Engineer: The target is ribonuclease P protein component 2 from a Candidatus Bathyarchaeota archaeon.

Target sequence: MSFSIFSDGVFNEKEVQDAVMESILQLYGLKGLSLIAPTLIEFDEKDQRGIIRCNHSYLRLMRASLAYVTSIRGSGASIIVKKVSGTIKSLKS

Starting minibinder: NPAEELAHIIAVRFARANGKNARILVKHGMTKKELEEYRDEQLEIAADFSEELKEKVLAVFEEVLAKMQ

The predicted pose of the binder on its target:
């Protein structure tokens, strides 16, 4: 799925990865993290956009975890899913 | 029971998170129509868990939407 971040702050890939992982852990624990299996494929720091992959059977839990993020590094931040697709090529078009 | 109480706590936190995110999105220029579409997506997710969560999520979005008009 492709996503955008809305915030006054600008974040790097590690900060985004950490925020997403923490959100999954808070909602679903280590079992949920294993089942969702999130992979941050890429993150564009200039545009604050990225592509994240997960187990398609747990897509709704992944979306809930992204919606649960309200801050990154102490700055208010919202993560919005733009596209959901099985291919990276489709996500970029 | 303790499992149901934990699920309720998580539901309250999720609804609060949606309220915070709605306010962030409005601050960053999301239109009322766009926020209504986002609300509908979050309600669909919430409905999979419970009607109580759906109602809580709806309430936080209605509060934010009311302040936009």
């Amino acid at each position: 799925m492709s996503f955008s971040i809305f915030s006054d702050g600008v974040f790097n890939e590690k900060e985004v990865q950490d925020a997403v992982m923490e959100s999954i852990l808070q909602l679903y624990g280590l079992k949920g993290l294993s089942l969702i299996a999130p992979t941050l494929i890429e993150f564009d720091e200039k545009d604050q956009r990225g592509i994240i992959r997960c187990n398609h059977s747990y897509l709704r839990l992944m979306r809930a975890s992204l919606a649960y993020v309200t801050s990154i590094r102490g700055s208010g931040a919202s993560i919005i899913v733009k596209k959901v697709s099985g291919t990276i090529k489709s996500l970029k078009s | 029971n303790p499992a149901e109480e934990l699920a309720h706590i998580i539901a309250v936190r999720f609804a609060r998170a949606n309220g915070k995110n709605a306010r962030i999105l409005v601050k960053h220029g999301m239109t009322k129509k766009e926020l209504e579409e986002y609300r509908d997506e979050q309600l669909e997710i919430a409905a999979d868990f419970s009607e109580e969560l759906k109602e809580k999520v709806l309430a936080v979005f209605e509060e934010v939407l009311a302040k936009m008009q």

Analyst: All structures and binding effects here are computed predictions, not measurements.

Engineer: The first step is I24R, in the binder's first helix, where isoleucine lies against target G76, A77 and S78. Upgrade or downgrade?

Analyst: A large predicted upgrade, making this the template for further substitutions. Arginine hydrogen-bonds to target S78 and the backbone of T70 and A77. Its long reach and multiple donors probably suit those exposed loops.

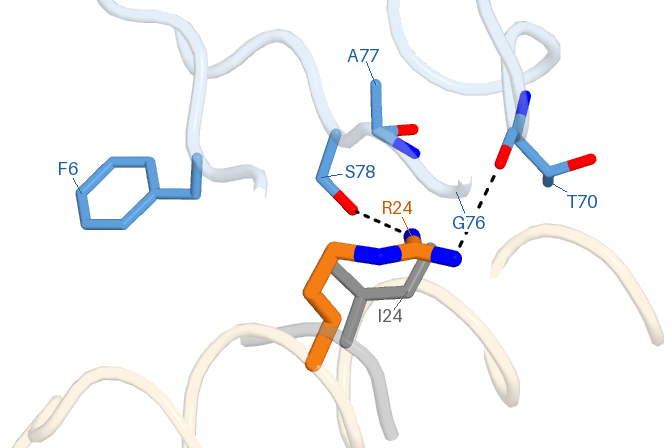
I24R near target T70, G76, A77 and S78, with the old side chain gray, the new orange and target residues blue. The close-ups each come from a single predicted structure, whose polar contacts are dashed; the description keeps to bonds found in a majority of the models.

Engineer: Binder L25 packs against target F6 and I80, and F49, in helix two, against target Y28. Is L25I/F49L likely to be stickier?

Analyst: No, likely less sticky. Isoleucine keeps both partners, but L49 has no steady contact. Losing the aromatic ring may matter, though either substitution could be responsible.

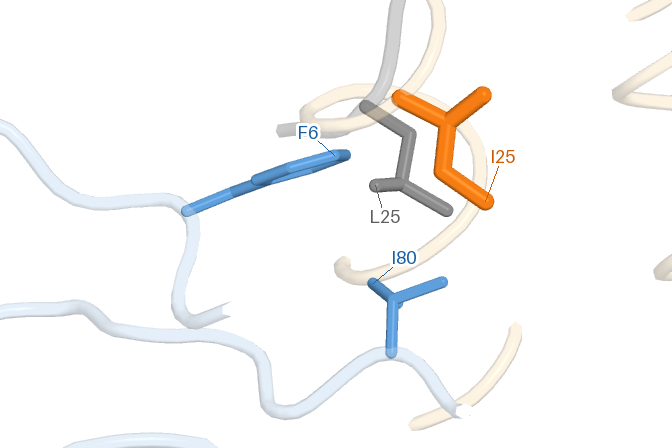
L25I beside target F6 and I80.

Engineer: Binder R13 rests on target Y68, L25 on F6 and I80, and Q42 grazes A67. True or false: R13Q/L25V/Q42E strengthens binding.

Analyst: False; predicted binding weakens. Q13 hydrogen-bonds to Y68, while binder F49 shifts from target Y28 to A64. Valine keeps leucine's partners but may fill the space less well.

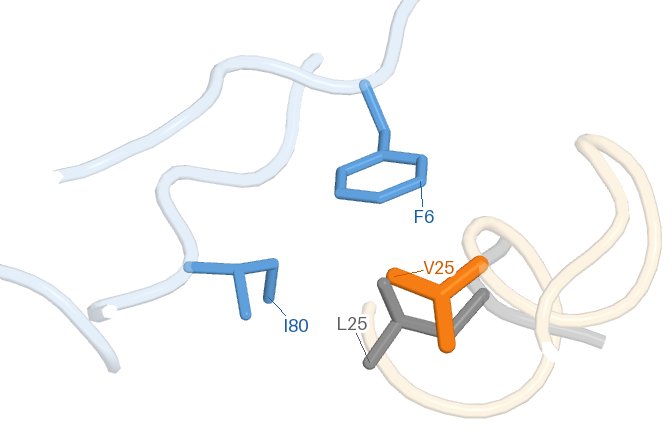
L25V beside target F6 and I80.

Engineer: R13N/N18Q/Q42L changes R13 and Q42 again, plus N18, which has no steady target contact. Does it make a better binder?

Analyst: Yes, in the prediction, and it becomes the template. N13 and L42 keep the old contacts, Q18 hydrogen-bonds to the backbone of target A67, and binder F49 gains target L61 and A64. Glutamine's extra length plausibly helps, though it isn't tested alone.

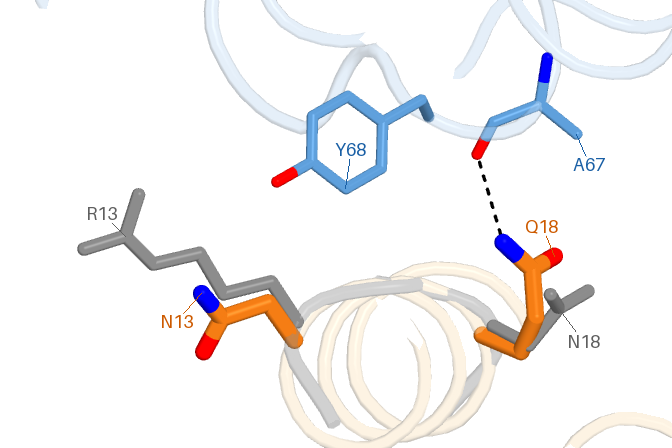
R13N/N18Q beside target A67 and Y68.

Engineer: Binder L25 sits on target F6 and I80, E44 brushes R60, and I45 meets R63. Does L25P/E44M/I45L hurt or help?

Analyst: It hurts badly in the model, which finds no reliable bound arrangement. Proline is the likeliest cause, since it disrupts a helix's backbone hydrogen bonding.

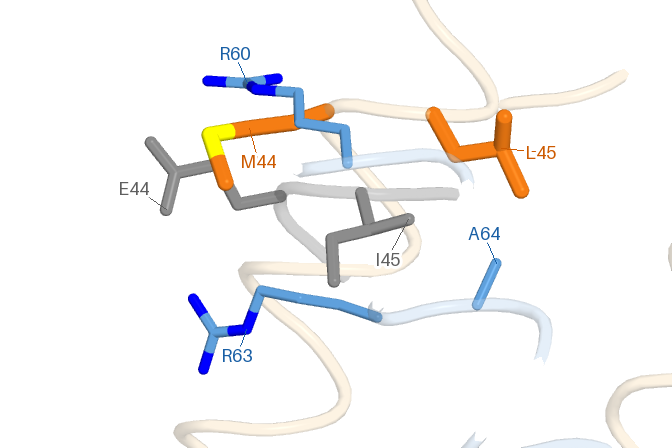
I45L/E44M overlaid on the template's pose, near target R60, R63 and A64.

Engineer: Binder N13 touches target Y68, R24 bonds to T70, A77 and S78, and E44 brushes R60. Before I order N13H/R24K/E44A, does it hurt?

Analyst: Yes, predicted binding suffers greatly. H13 only skims Y68, A44 loses contact, and K24 packs against target G76 and A77 without the hydrogen bonds. Positive charge alone apparently can't replace arginine, though the other substitutions may contribute.

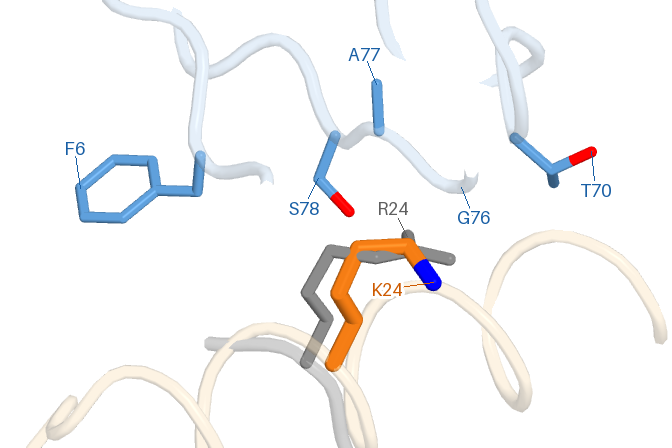
R24K near target T70, G76, A77 and S78.

Engineer: Binder N21 bonds to target S78 and A67's backbone, I45 meets R63, and D48 salt-bridges R60. Is N21S/I45V/D48S an upgrade or a downgrade?

Analyst: Neither; a sideways move in the prediction, so the template stays. Serine keeps only the S78 bond, valine adds target A64, and the salt bridges to R60 and R63 disappear. Those bridges may contribute little, as is common for exposed charge pairs.

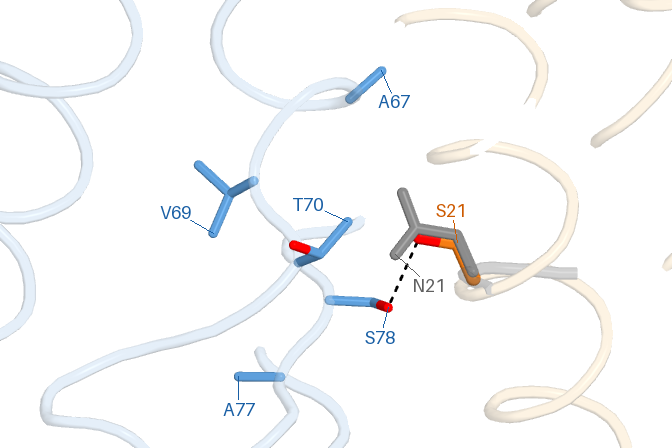
N21S near target A67, V69 and S78.

Engineer: Binder Q18 bonds to target A67, L25 covers F6 and I80, and E41 salt-bridges R63. Is Q18R/L25I/E41K likely stickier?

Analyst: No, likely far less sticky, with no dependable docked structure. Lysine may repel R63, but the other two substitutions are suspects too.

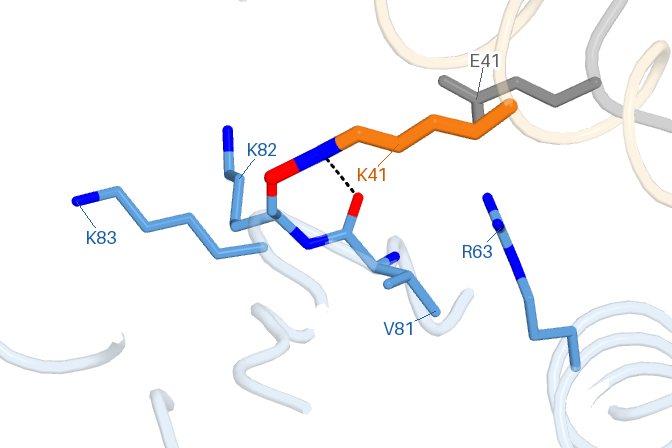
E41K near target R63, K82 and K83.

Engineer: Binder K20 lies on target T70 and Y38 on I80, while K56, in helix three, makes no contact. True or false: K20I/Y38I/K56R strengthens binding.

Analyst: True, predicted binding improves, giving a new template. Both isoleucines keep the old partners, and binder M30 gains target F6, although F49 loses L61 and A64. Compact nonpolar side chains may fit better, but the credit can't be divided.

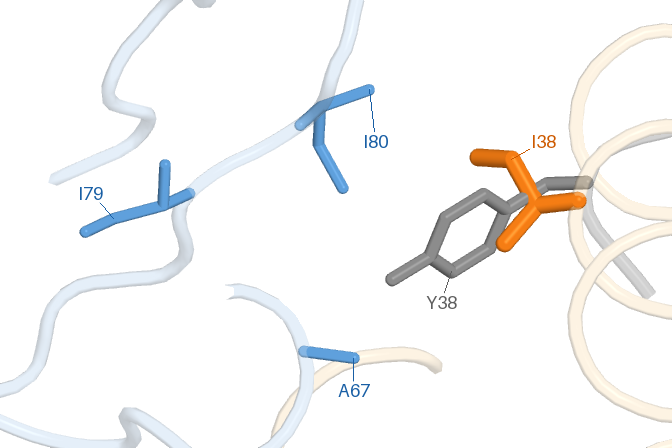
Y38I near target A67 and I80.

Engineer: Binder I38 touches target I80; N1 and K67 are off the interface. Does N1M/I38R/K67E make a better binder?

Analyst: No, it's predicted to be about the same. Arginine still packs against I80, presumably through its hydrocarbon stem.

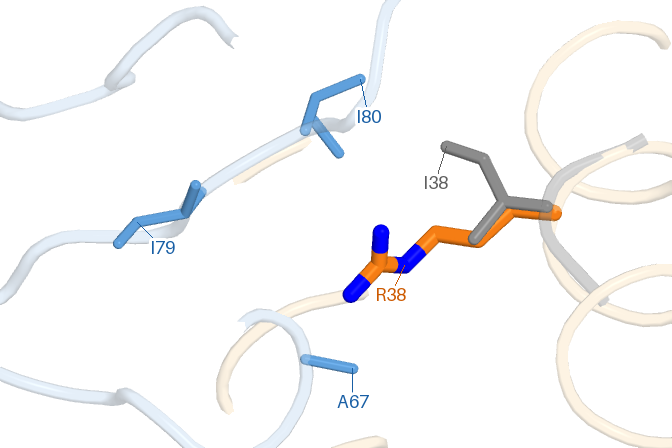
I38R near target A67 and I80.

Engineer: L6R/I38R pairs that substitution with one at binder L6, which has no steady target contact. Hurts or helps?

Analyst: Neither, by prediction, so the template stands. R38 again meets target I80, and R6 hydrogen-bonds to the backbone of target L27. An added hydrogen bond need not bring a net gain.

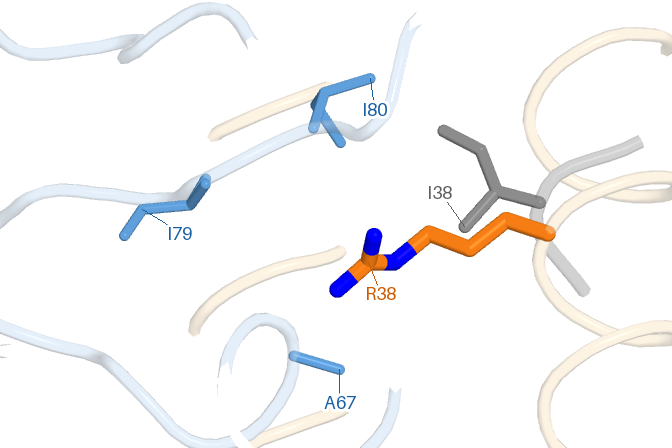
I38R beside target I79 and I80.

Engineer: Neither binder L53, in helix three, nor the terminal Q69 steadily touches the target. Before I order L53A/Q69N, does it hurt?

Analyst: No, it's predicted to help, and it becomes the template. Neither new residue makes contact, but binder N13, F14 and I45 gain packing on target Y68, A67 and A64, respectively. The helices may settle differently; the cause is unclear.

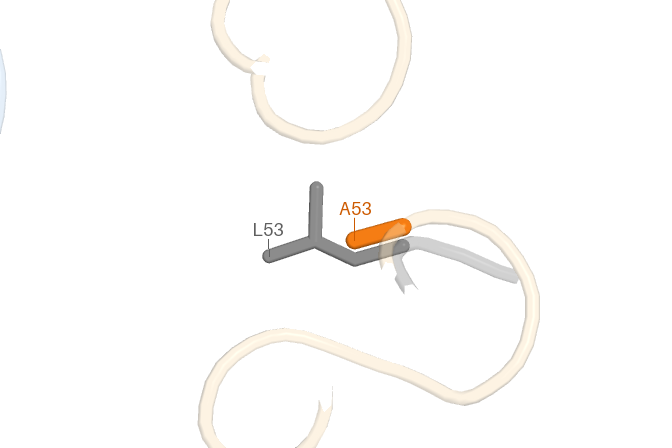
L53A, with no target residue close enough to draw.

Engineer: Binder N13 rests on target Y68, L25 on F6 and I80, and E44 has a backbone hydrogen bond with R60. Is N13Q/L25Q/E44L an upgrade or a downgrade?

Analyst: A predicted downgrade. Positions 13 and 44 keep their contacts, but Q25 loses F6. A polar amide probably suits that hydrophobic patch poorly.

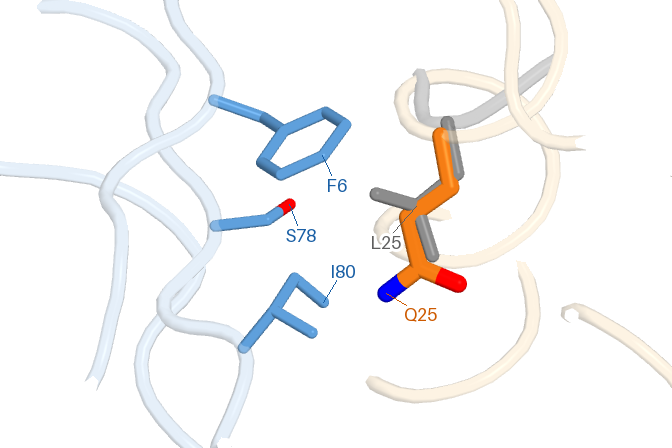
L25Q near target F6, S78 and I80.

Engineer: R24W/L25A/L42W replaces the binder's loop-bonding arginine, the leucine on target F6 and I80, and the leucine grazing A67. Likely stickier?

Analyst: No, likely much less sticky. W24 spreads across target F6 to D8 and G76 to S78, and W42 reaches A67 and I80. But the arginine's bonds vanish, A25 has no steady contact, and binder I38 loses I80. Bulk nearby seemingly can't replace those interactions.

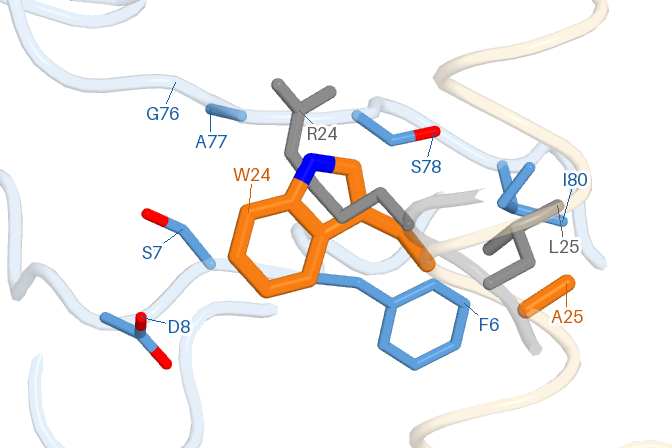
R24W/L25A near target F6, S7, D8, G76, A77, S78 and I80.

Engineer: R24K/L25A/E41L changes the same arginine and L25, plus binder E41, which salt-bridges target R63. True or false: it strengthens binding.

Analyst: False; modelled binding is far weaker. K24 packs without hydrogen bonds, A25 scarcely reaches target F6, and L41 merely leans on R63. Weakening neighbors 24 and 25 together is a plausible cause.

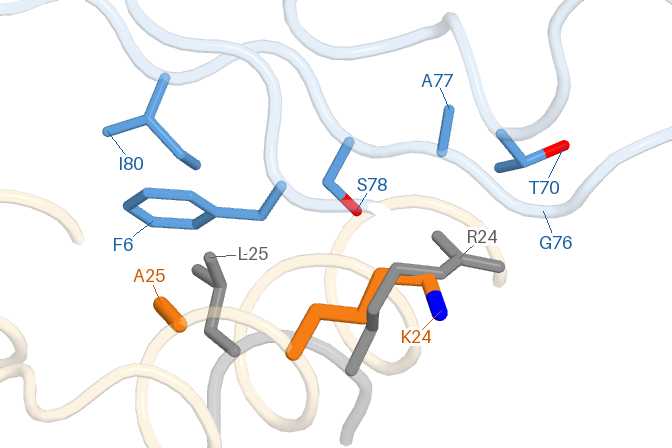
R24K/L25A near target F6, A77, S78 and I80.

Engineer: R24M/E41Q also replaces the binder residues bonding to target T70, A77, S78 and R63. Does it make a better binder?

Analyst: No, the prediction is about level. Methionine packs against target F6, G76 and S78, Q41 hydrogen-bonds to R63, and binder H28 gains a bond to target D8. These may offset arginine's lost bonds.

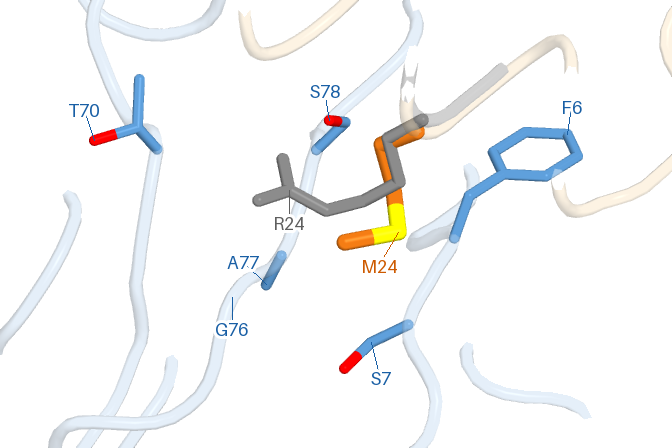
R24M near target F6, G76 and S78.

Engineer: R24I/L42I restores the starting isoleucine in place of that arginine and changes the leucine grazing target A67. Hurts or helps?

Analyst: Neither, in the model, so the template holds. I42 still grazes A67, while I24 packs on target G76 to S78 and now F6 too. Arginine's early advantage apparently depends on the surrounding design.

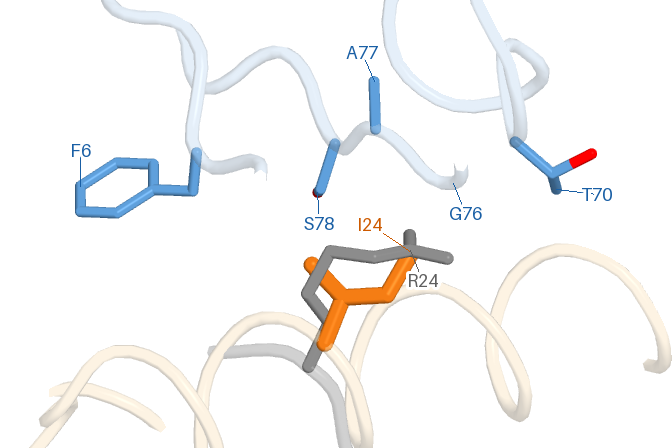
R24I near target F6, G76, A77 and S78.

Engineer: Binder Q18 bonds to target A67's backbone, and N21 to S78 and the backbone of A67 and V69. Before I order Q18H/N21S, does it hurt?

Analyst: Yes, predicted binding suffers heavily. H18 only packs on A67, S21 keeps just the S78 bond, and binder N13 and F14 lose packing. N21S was tolerated alongside Q18, so either histidine fits badly or losing both amides is too much.

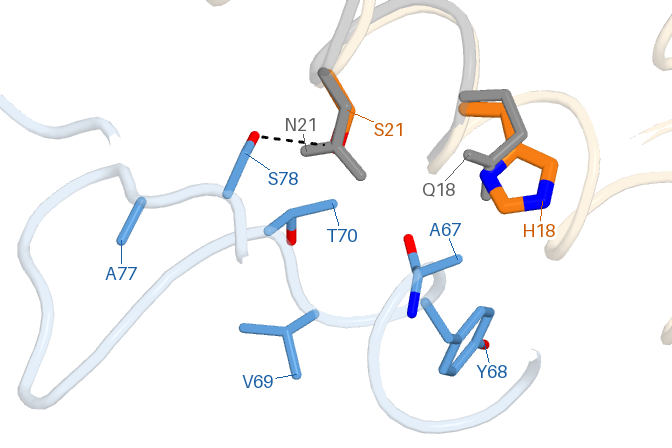
Q18H/N21S near target A67, V69 and S78.

Engineer: Binder A17 lies against target Y68, and E41 salt-bridges R63. Is A17N/E41N an upgrade or a downgrade?

Analyst: Neither; a predicted sideways move, and it isn't kept. N17 bonds to Y68's backbone and touches target T70, while N41 hardly reaches R63. Gain and loss may cancel, or both may be minor.

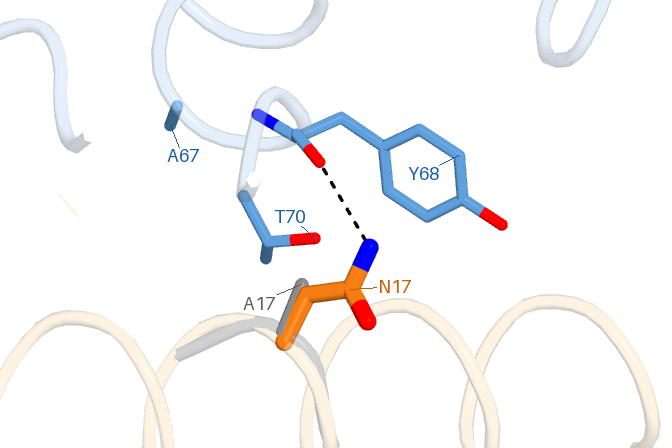
A17N near target A67, Y68 and T70.

Engineer: Which design comes out best overall?

Analyst: The template carrying R13N/N18Q/K20I/I24R/Y38I/Q42L/L53A/K56R/Q69N. It is predicted to bind far better than the starting design, with a confidently modelled interface.

Final sequence: NPAEELAHIIAVNFARAQGINARRLVKHGMTKKELEEIRDELLEIAADFSEEAKERVLAVFEEVLAKMN

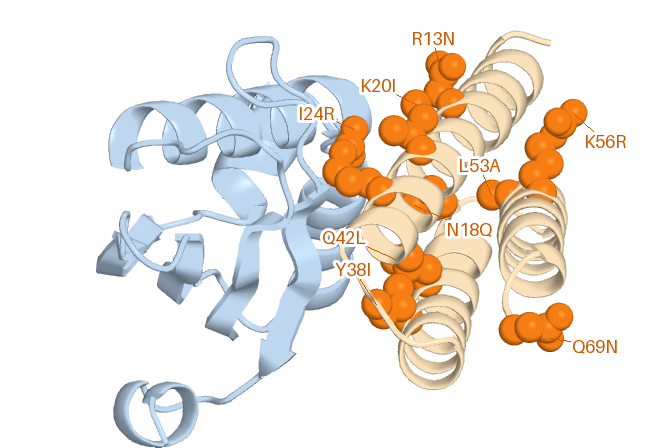
The final complex, target pale blue and binder pale orange, with side chains that differ from the start as orange spheres.

Engineer: What does this target want from a binder?

Analyst: The predictions favor a first helix that combines hydrogen bonding with hydrophobic packing. Amides at binder positions 18 and 21 reach the target backbone at A67 and V69. Arginine at 24 bonds to T70, A77 and S78, although methionine or isoleucine can match it in later designs. Leucine at 25 covers target F6 and I80, and every variant replacing it fares worse, always with other substitutions present.

Around these, the favored design has binder F14 and A17 on target Y68, isoleucine at 20 on T70, and aromatic F49 against target L27, Y28 and A64. Position 38 accepts isoleucine or arginine, and the salt bridges from binder 41 and 48 look dispensable.

The predictions argue against proline in the first helix, small or polar residues at 25, lysine or tryptophan at 24, a positive charge facing target R63, and giving up both amides at 18 and 21.